# Mutating a minibinder against an archaeal Roadblock/LAMTOR2 domain-containing protein

Target sequence: MMHMKALKEKLVTALEEMEASDPDIEASAVIRKDGLALASAIKHGDEGLIAAMSAAIYNIGSRAIKELSLGNIQRIMVNGKAGIIVMMGLDDKHILSVVTRPDSNMGLIITELTTTKEKLSKIL

Starting binder sequence: SEEEDRESIRAQELSMVKLAKAGLDRGTLRVIAEANLRGTFPDLTDEEVEREASEILAEARRILREEQ

A model of the two together, with the target as the first chain:
Amino acid sequence: MMHMKALKEKLVTALEEMEASDPDIEASAVIRKDGLALASAIKHGDEGLIAAMSAAIYNIGSRAIKELSLGNIQRIMVNGKAGIIVMMGLDDKHILSVVTRPDSNMGLIITELTTTKEKLSKIL
Amino acid sequence: SEEEDRESIRAQELSMVKLAKAGLDRGTLRVIAEANLRGTFPDLTDEEVEREASEILAEARRILREEQ
């Protein structure tokens, strides 16, 4: 069983690799569905607030998909004028949340997120 | 485990504090607290979710008062 400090370091490394690979990704975090941030790569911003907001949005979105009989949730995108938040489930307890530039190519972002999800799932 | 559950509940309480400070109103906070509980503890009954959400929100309010 991996020590929590070592787990966090592996998660942060994966997040940093993703951000280095795609500079349109400006912040990222691995978040528990209860609102706790396990790891992040955030230069500017409040890790705790990003975690709380992402968990809240994802849990409500997941319930909406379930209540409306739309299958399993795939991802949530919230588009603001200054940036986009993209959230994707990693497993039954964890969420990957990223903040991107507003004019990012979403197809490329989703591909990068899917690749990183595979890495993170093996660590988690 | 009971310890993991208590730690998760504490995380949810602190999450509600962050959201309240961000200006979300009490009705929105309740909707979120219930959603977070269902996302974390999918086997809870509706009654349990309502009761636990009330306790989480009460604790968040106490924390906010102490920070003033």

All structures and binding effects here were computed, and none was observed experimentally.

## Contacts along both helices

Design 1 carried L19E and G39E. In the binder, Leu19 on helix 1 had packed against target Ala52 and Met53, while Gly39 on helix 2 had grazed target Lys33, Asn59 and Asp92. The variant was predicted to be a far weaker binder than the starting sequence, which remained the working design. It found no reliable binding position. Burying a charge against a nonpolar patch was a plausible cause, though Glu39 may have contributed.

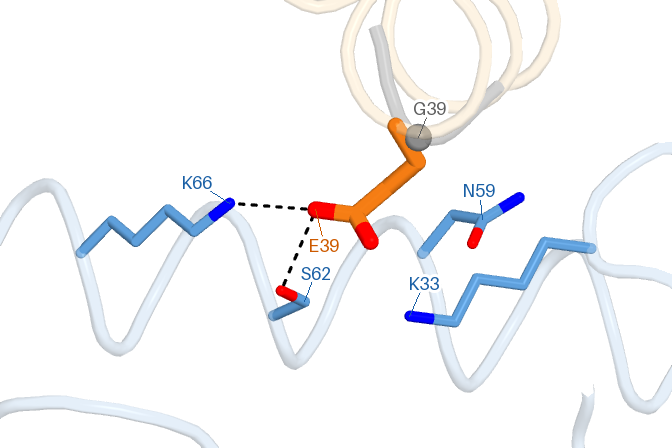
G39E near target Lys33, Asn59, Ser62 and Lys66, with the old side chain gray, the new one orange and target residues blue. Throughout, dashed lines are the polar contacts of just the one model drawn; the text follows the consensus of the predictions, so the two can differ.

Design 2 combined S8N and N36H. Ser8 on helix 1 had hydrogen-bonded to target Asp34, and Asn36 on helix 2 to target Asn59. Predicted affinity was greatly reduced, and both mutations were dropped. The binder's placement became uncertain, perhaps because the larger side chains disturbed the geometry of one or both bonds.

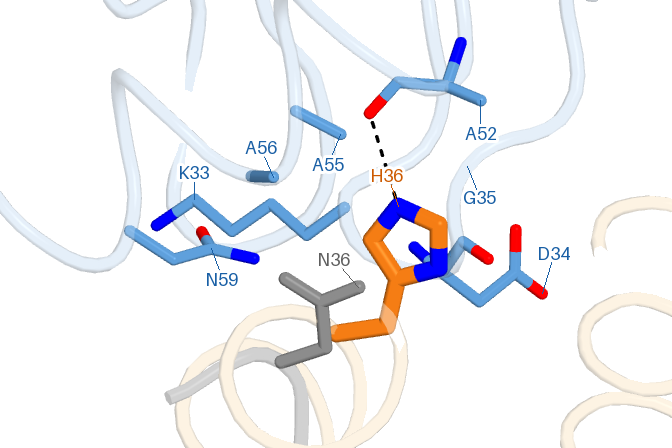
N36H among target Lys33, Asp34, Ala55, Ala56 and Asn59.

Design 3 introduced A11Q and Q12R at two helix 1 residues that had rested against target Asp34. It was expected to bind far less avidly than the working design and was set aside. No dependable complex emerged. Arginine could in principle pair with aspartate, but the two longer side chains may have crowded this target loop.

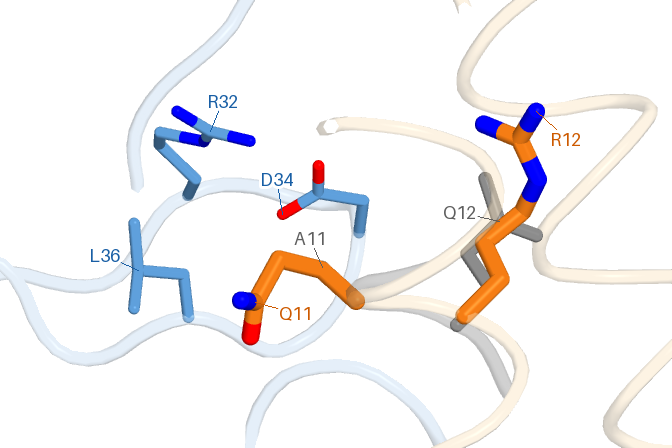
A11Q and Q12R beside target Arg32, Asp34 and Leu36.

Design 4 made Q12N alone, shortening the side chain that had packed on target Asp34. The computed verdict was detrimental, so Gln12 stayed. Asn12 only brushed Asp34, and a new contact between binder Lys18 and target Leu49 did not compensate. Position 12 seemed to need more reach.

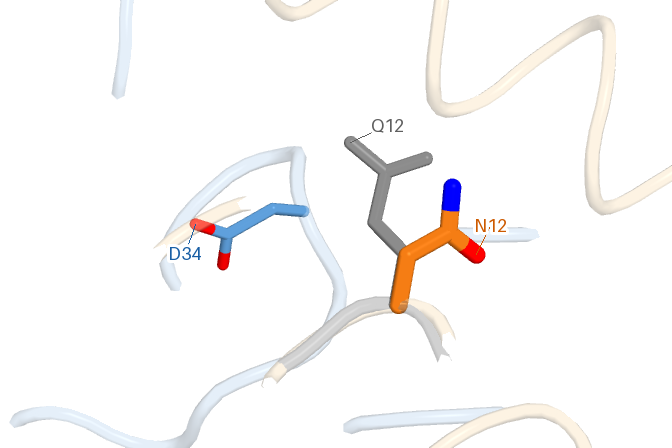
Q12N next to target Asp34.

Design 5 paired R38E and T40N on helix 2. Arg38 had lain against target Arg63, placing two positive charges together, and Thr40 had scarcely reached target Lys33 and Asp34. With these mutations, predicted affinity climbed, and this became the working design. Glu38 kept the packing on Arg63 and added a salt bridge. Asn40 packed on Lys33 and Asp34 and hydrogen-bonded to their backbone. Binder Lys18 traded its salt bridge with target Asp46 for contact with target Ala52. Both the charge reversal and the new hydrogen bonds could have helped.

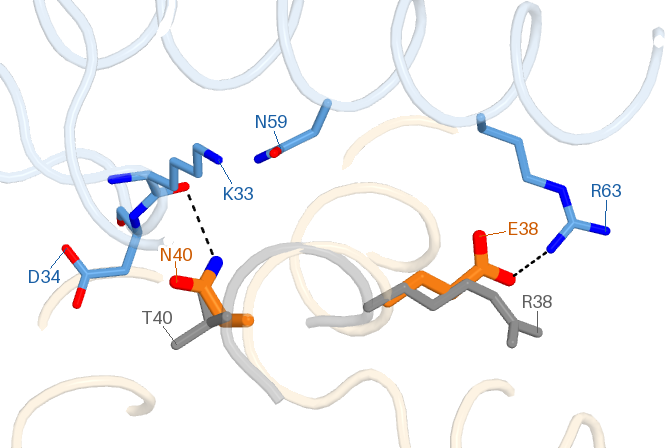
T40N and R38E with target Lys33, Asp34, Asn59 and Arg63.

Design 6 shortened two side chains with L19A and E38D. Leu19 had covered target Ala52 and Met53, and Glu38 had paired with target Arg63. The combination was very harmful to modelled binding and was not kept. The binder had no well-defined position. Alanine probably left the nonpolar patch uncovered, and aspartate may have fallen short of Arg63.

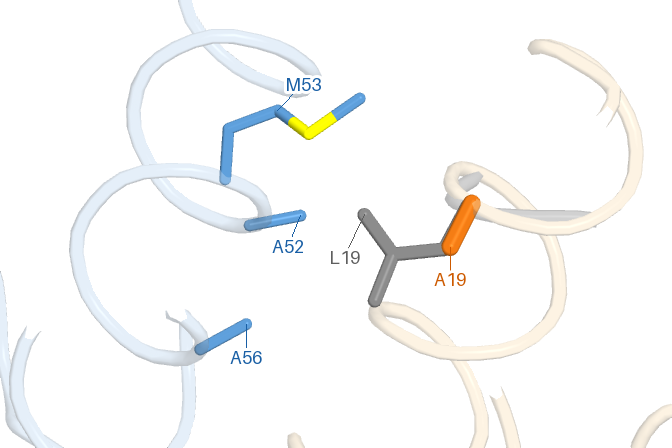
L19A overlaid on the working design's pose, with target Ala52, Met53 and Ala56.

Design 7 placed E7W and S15V on helix 1. Glu7 had lightly touched target Arg32, and Ser15 had skimmed target Asp34, Gly35 and Ala52. The variant was a weaker binder in the prediction and went no further. Trp7 remained peripheral, while Val15 packed on Gly35 and Ala52. Nearby contacts rearranged: binder Lys18 regained target Asp46, for example, but left Ala52. The contacts offered no clear explanation for the decline.

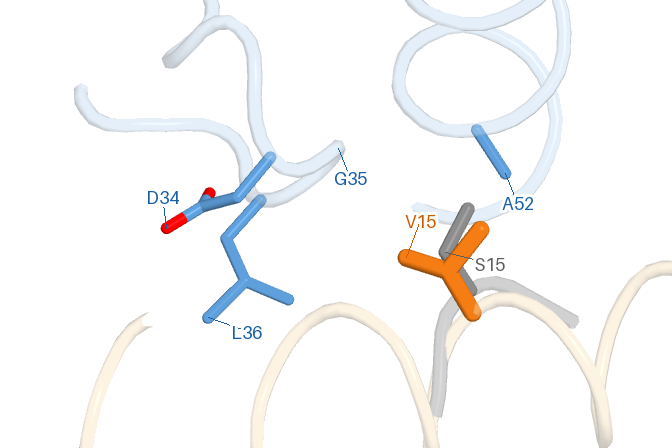
S15V among target Asp34, Gly35, Leu36 and Ala52.

Design 8 tested N36F alone, replacing the hydrogen-bond partner of target Asn59. Computed affinity was reduced, and Asn36 was retained. Phe36 packed on target Asp34 instead, and binder Asn40 lost its hold on target Lys33. Helix 2 gained contacts with target Ile60 and Arg63, but these apparently did not repay the lost hydrogen bonds.

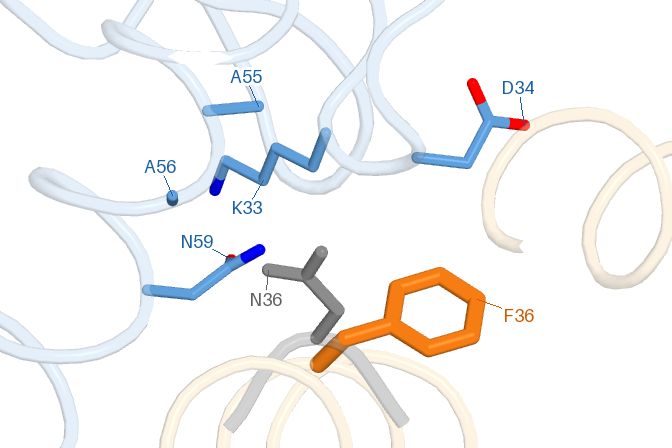
N36F with target Lys33, Asp34, Ala55, Ala56 and Asn59.

## The target's Asp34 loop and Ala52–Ile60 surface

Design 9 joined Q12M and I32A. Gln12 had leaned on target Asp34, and Ile32, on helix 2, on target Ala56. The model indicated more avid binding, making this the new working design. Met12 maintained the Asp34 contact, while Ala32 only grazed Ala56 and target Ile60. Binder Val31 now packed on Ile60, although Asn40 lost its hydrogen bond to the Asp34 backbone. A smaller residue 32 may have let helix 2 settle more comfortably, but its effect could not be separated from that of Met12.

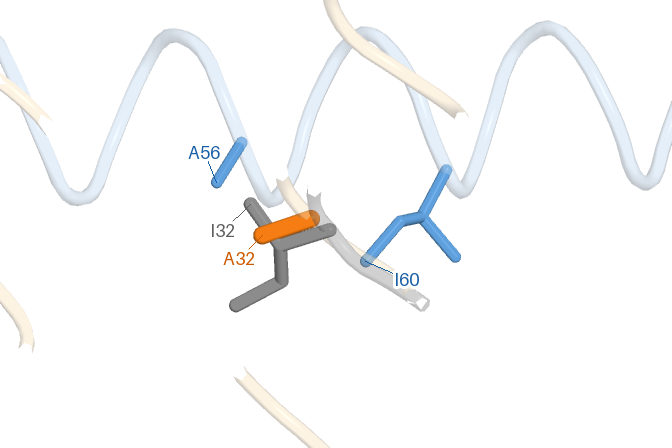
I32A facing target Ala56 and Ile60.

Design 10 carried L19M and A35V. Leu19 had sat on target Ala52 and Met53, and Ala35, on helix 2, against target Asn59 and Ile60. The predicted effect was strongly detrimental, and the pair was discarded. Neither new residue held a stable contact, and binder Lys18 and Glu38 also lost packing. Both replacements were nonpolar, which suggested a problem of shape: branched valine may have lifted helix 2, or flexible methionine may have fitted less well than leucine.

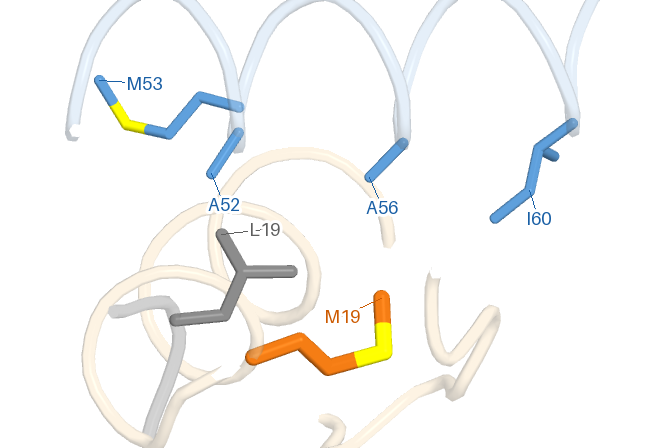
L19M with target Ala52, Met53, Ala56 and Ile60.

Design 11 made G39A, where glycine had just reached target Asn59. Modelled affinity rose, and Ala39 entered the working design. Its methyl group packed on Asn59, and binder Lys18 swapped its contact with target Ala52 for the salt bridge to target Asp46. Alanine probably filled a small gap, and its greater helix propensity may also have steadied helix 2.

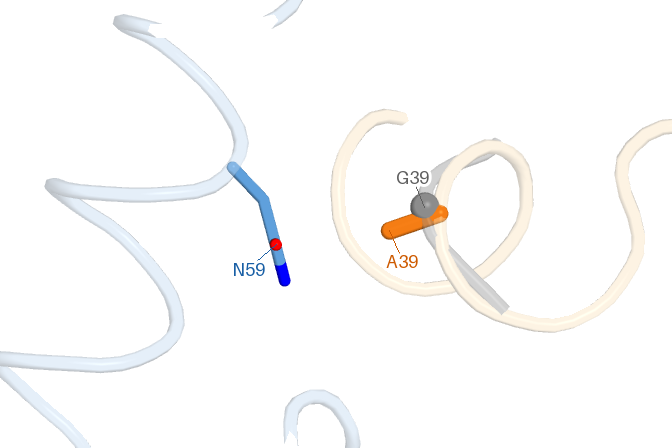
G39A beside target Asn59.

Design 12 combined S8N and N36S, altering the hydrogen-bond partners of target Asp34 and Asn59, respectively. This was predicted to harm binding, so the working design stood. Asn8 still bonded to Asp34, but Ser36 bonded to the backbone of target Lys33 in place of Asn59. The Ala39 packing and the Lys18 salt bridge both disappeared. The preserved bond at position 8 made Ser36 the likelier cause, though it was not tested alone.

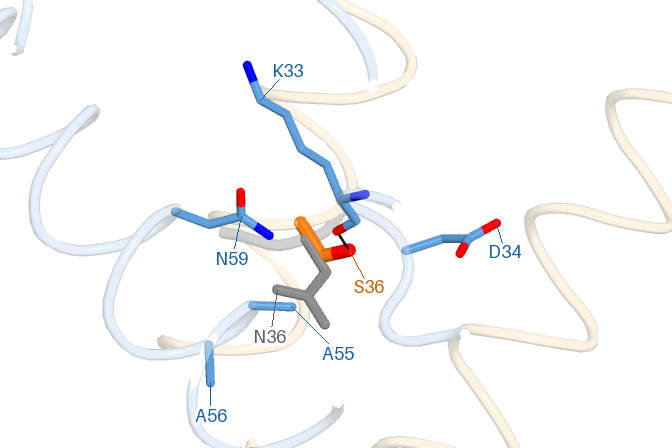
N36S near target Lys33, Asp34, Ala55, Ala56 and Asn59.

Design 13 introduced N40R. Asn40 had packed on target Lys33 and Asp34 and hydrogen-bonded to the Lys33 backbone. The variant was computed to be a much weaker binder and was abandoned. Arg40 made no lasting contact with the target. The compact amide seemed suited to the loop backbone, whereas arginine was probably too long and may have been repelled by Lys33.

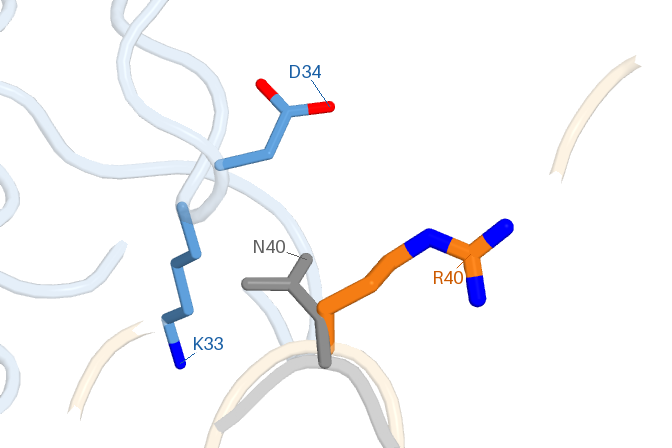
N40R alongside target Lys33 and Asp34.

Design 14 paired L24M and N36V. Leu24, in the binder's connecting loop, had packed on target Met53, and Asn36 had bonded to target Asn59. Expected affinity fell, and neither mutation was adopted. Met24 preserved the Met53 contact, while Val36 packed on target Asp34 and had no side-chain group for hydrogen bonding. As with phenylalanine and serine at position 36, losing the bond to Asn59 was a likely cost.

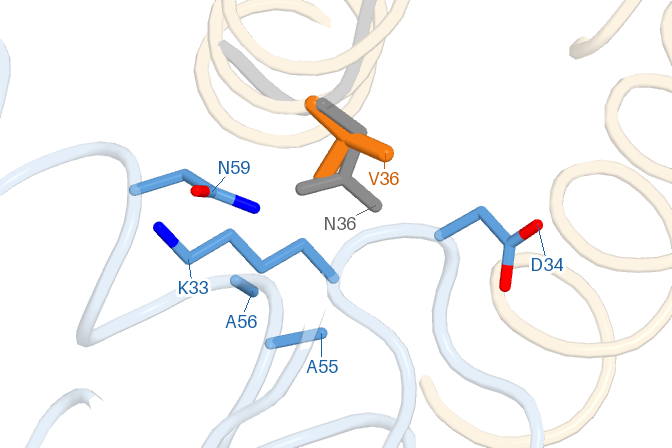
N36V surrounded by target Lys33, Asp34, Ala55, Ala56 and Asn59.

Design 15 added bulk through M12Y and A35L. Met12 had contacted target Asp34, and Ala35 target Asn59 and Ile60. The binder was predicted to engage far less avidly than the working design, which was kept. It could not be placed reliably on the target. Together with Design 10, this suggested little room at position 35, although the tyrosine ring could also have interfered.

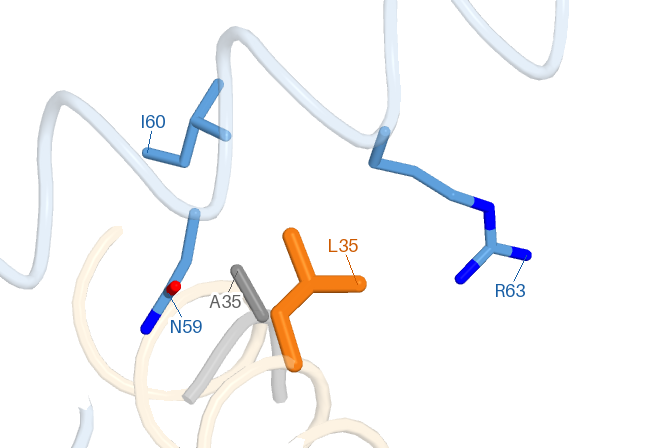
A35L with target Asn59, Ile60 and Arg63.

Design 16 made A22L and L24Q. Ala22, on helix 1, had been in marginal contact with target Leu49 and Met53, and Leu24 had packed on Met53. The modelled verdict was severely detrimental, and both were left behind. Leu22 packed on Leu49 and Met53, but Gln24 made no consistent contact. Binder Lys18 gained nonpolar contacts and lost its salt bridge with target Asp46. Polar glutamine was probably a poor partner for Met53, and Leu22 may also have shifted the helix.

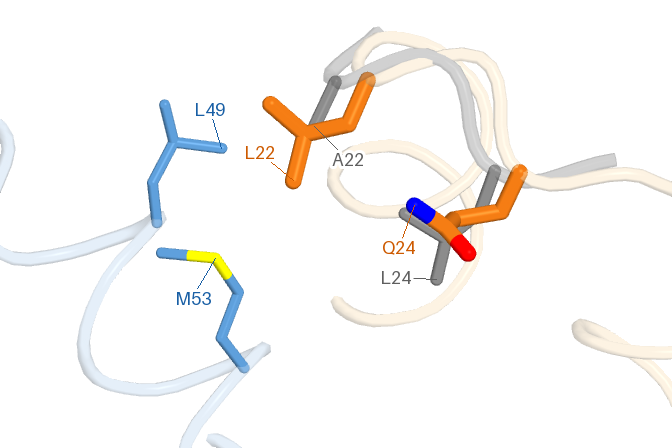
A22L and L24Q facing target Leu49 and Met53.

Design 17 combined S8R and A32L. Ser8 had hydrogen-bonded to target Asp34, and Ala32 had lightly touched target Ala56 and Ile60. Predicted affinity dropped sharply, leaving the working design unchanged. Arg8 only skimmed target Arg32 and Asp34. Leu32 packed on Ala56 and Ile60, but binder Leu24 lost target Met53. Either the missing hydrogen bond or displacement by the larger leucine could have been responsible.

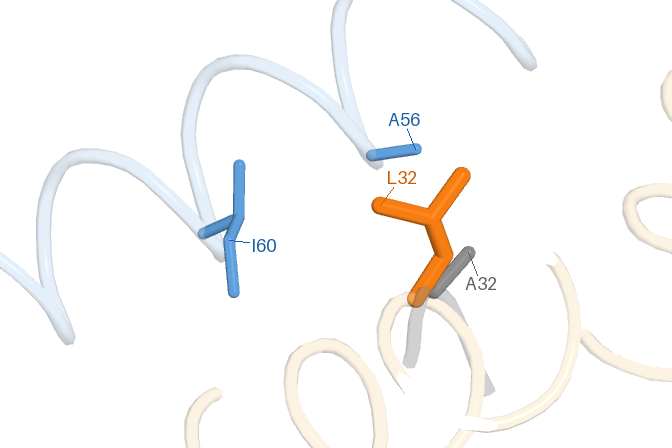
A32L opposite target Ala56 and Ile60.

## The interface as a whole

Design 11 was the best overall, carrying Q12M, I32A, R38E, G39A and T40N. It was predicted to bind far better than the starting sequence, with a confidently modelled interface.

Final binder sequence: SEEEDRESIRAMELSMVKLAKAGLDRGTLRVAAEANLEANFPDLTDEEVEREASEILAEARRILREEQ

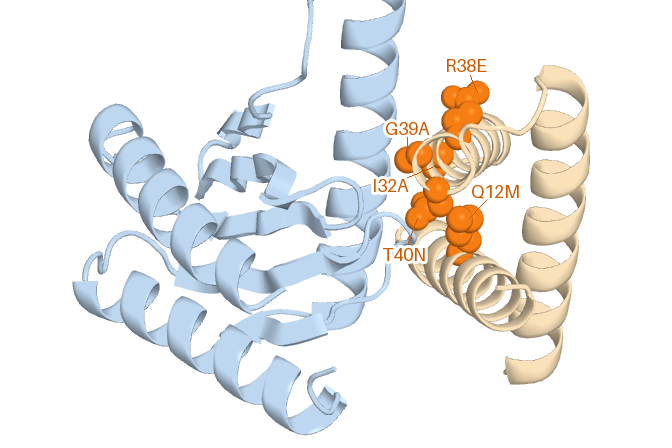
The final complex, with the target pale blue, the binder pale orange and side chains that differ from the start shown as orange spheres.

Around the target's Lys33–Asp34 loop, the predictions favored a small hydrogen-bonding Ser8, a compact Ala11, a long, flexible Met12 and an Asn40 bonded to the backbone. On the target's Ala52–Met53 patch they favored nonpolar cover from Leu19 and Leu24. Along the target helix bearing Ala56, Asn59 and Ile60, they favored alanines at binder positions 32, 35 and 39, with Val31 on Ile60 and Asn36 bonded to Asn59. Opposite charges completed the interface, with binder Glu38 facing target Arg63 and binder Lys18 facing target Asp46.

The predictions argued against shortening residue 12 to asparagine, replacing Asn36, or placing arginine at 40. Designs that replaced Leu19, enlarged Ala35, put leucine at 32 or made residue 24 polar also fared poorly, though each carried a second mutation. Added bulk often created contacts while lowering predicted affinity, so close fit and well-placed polar partners appeared to matter more than extra packing.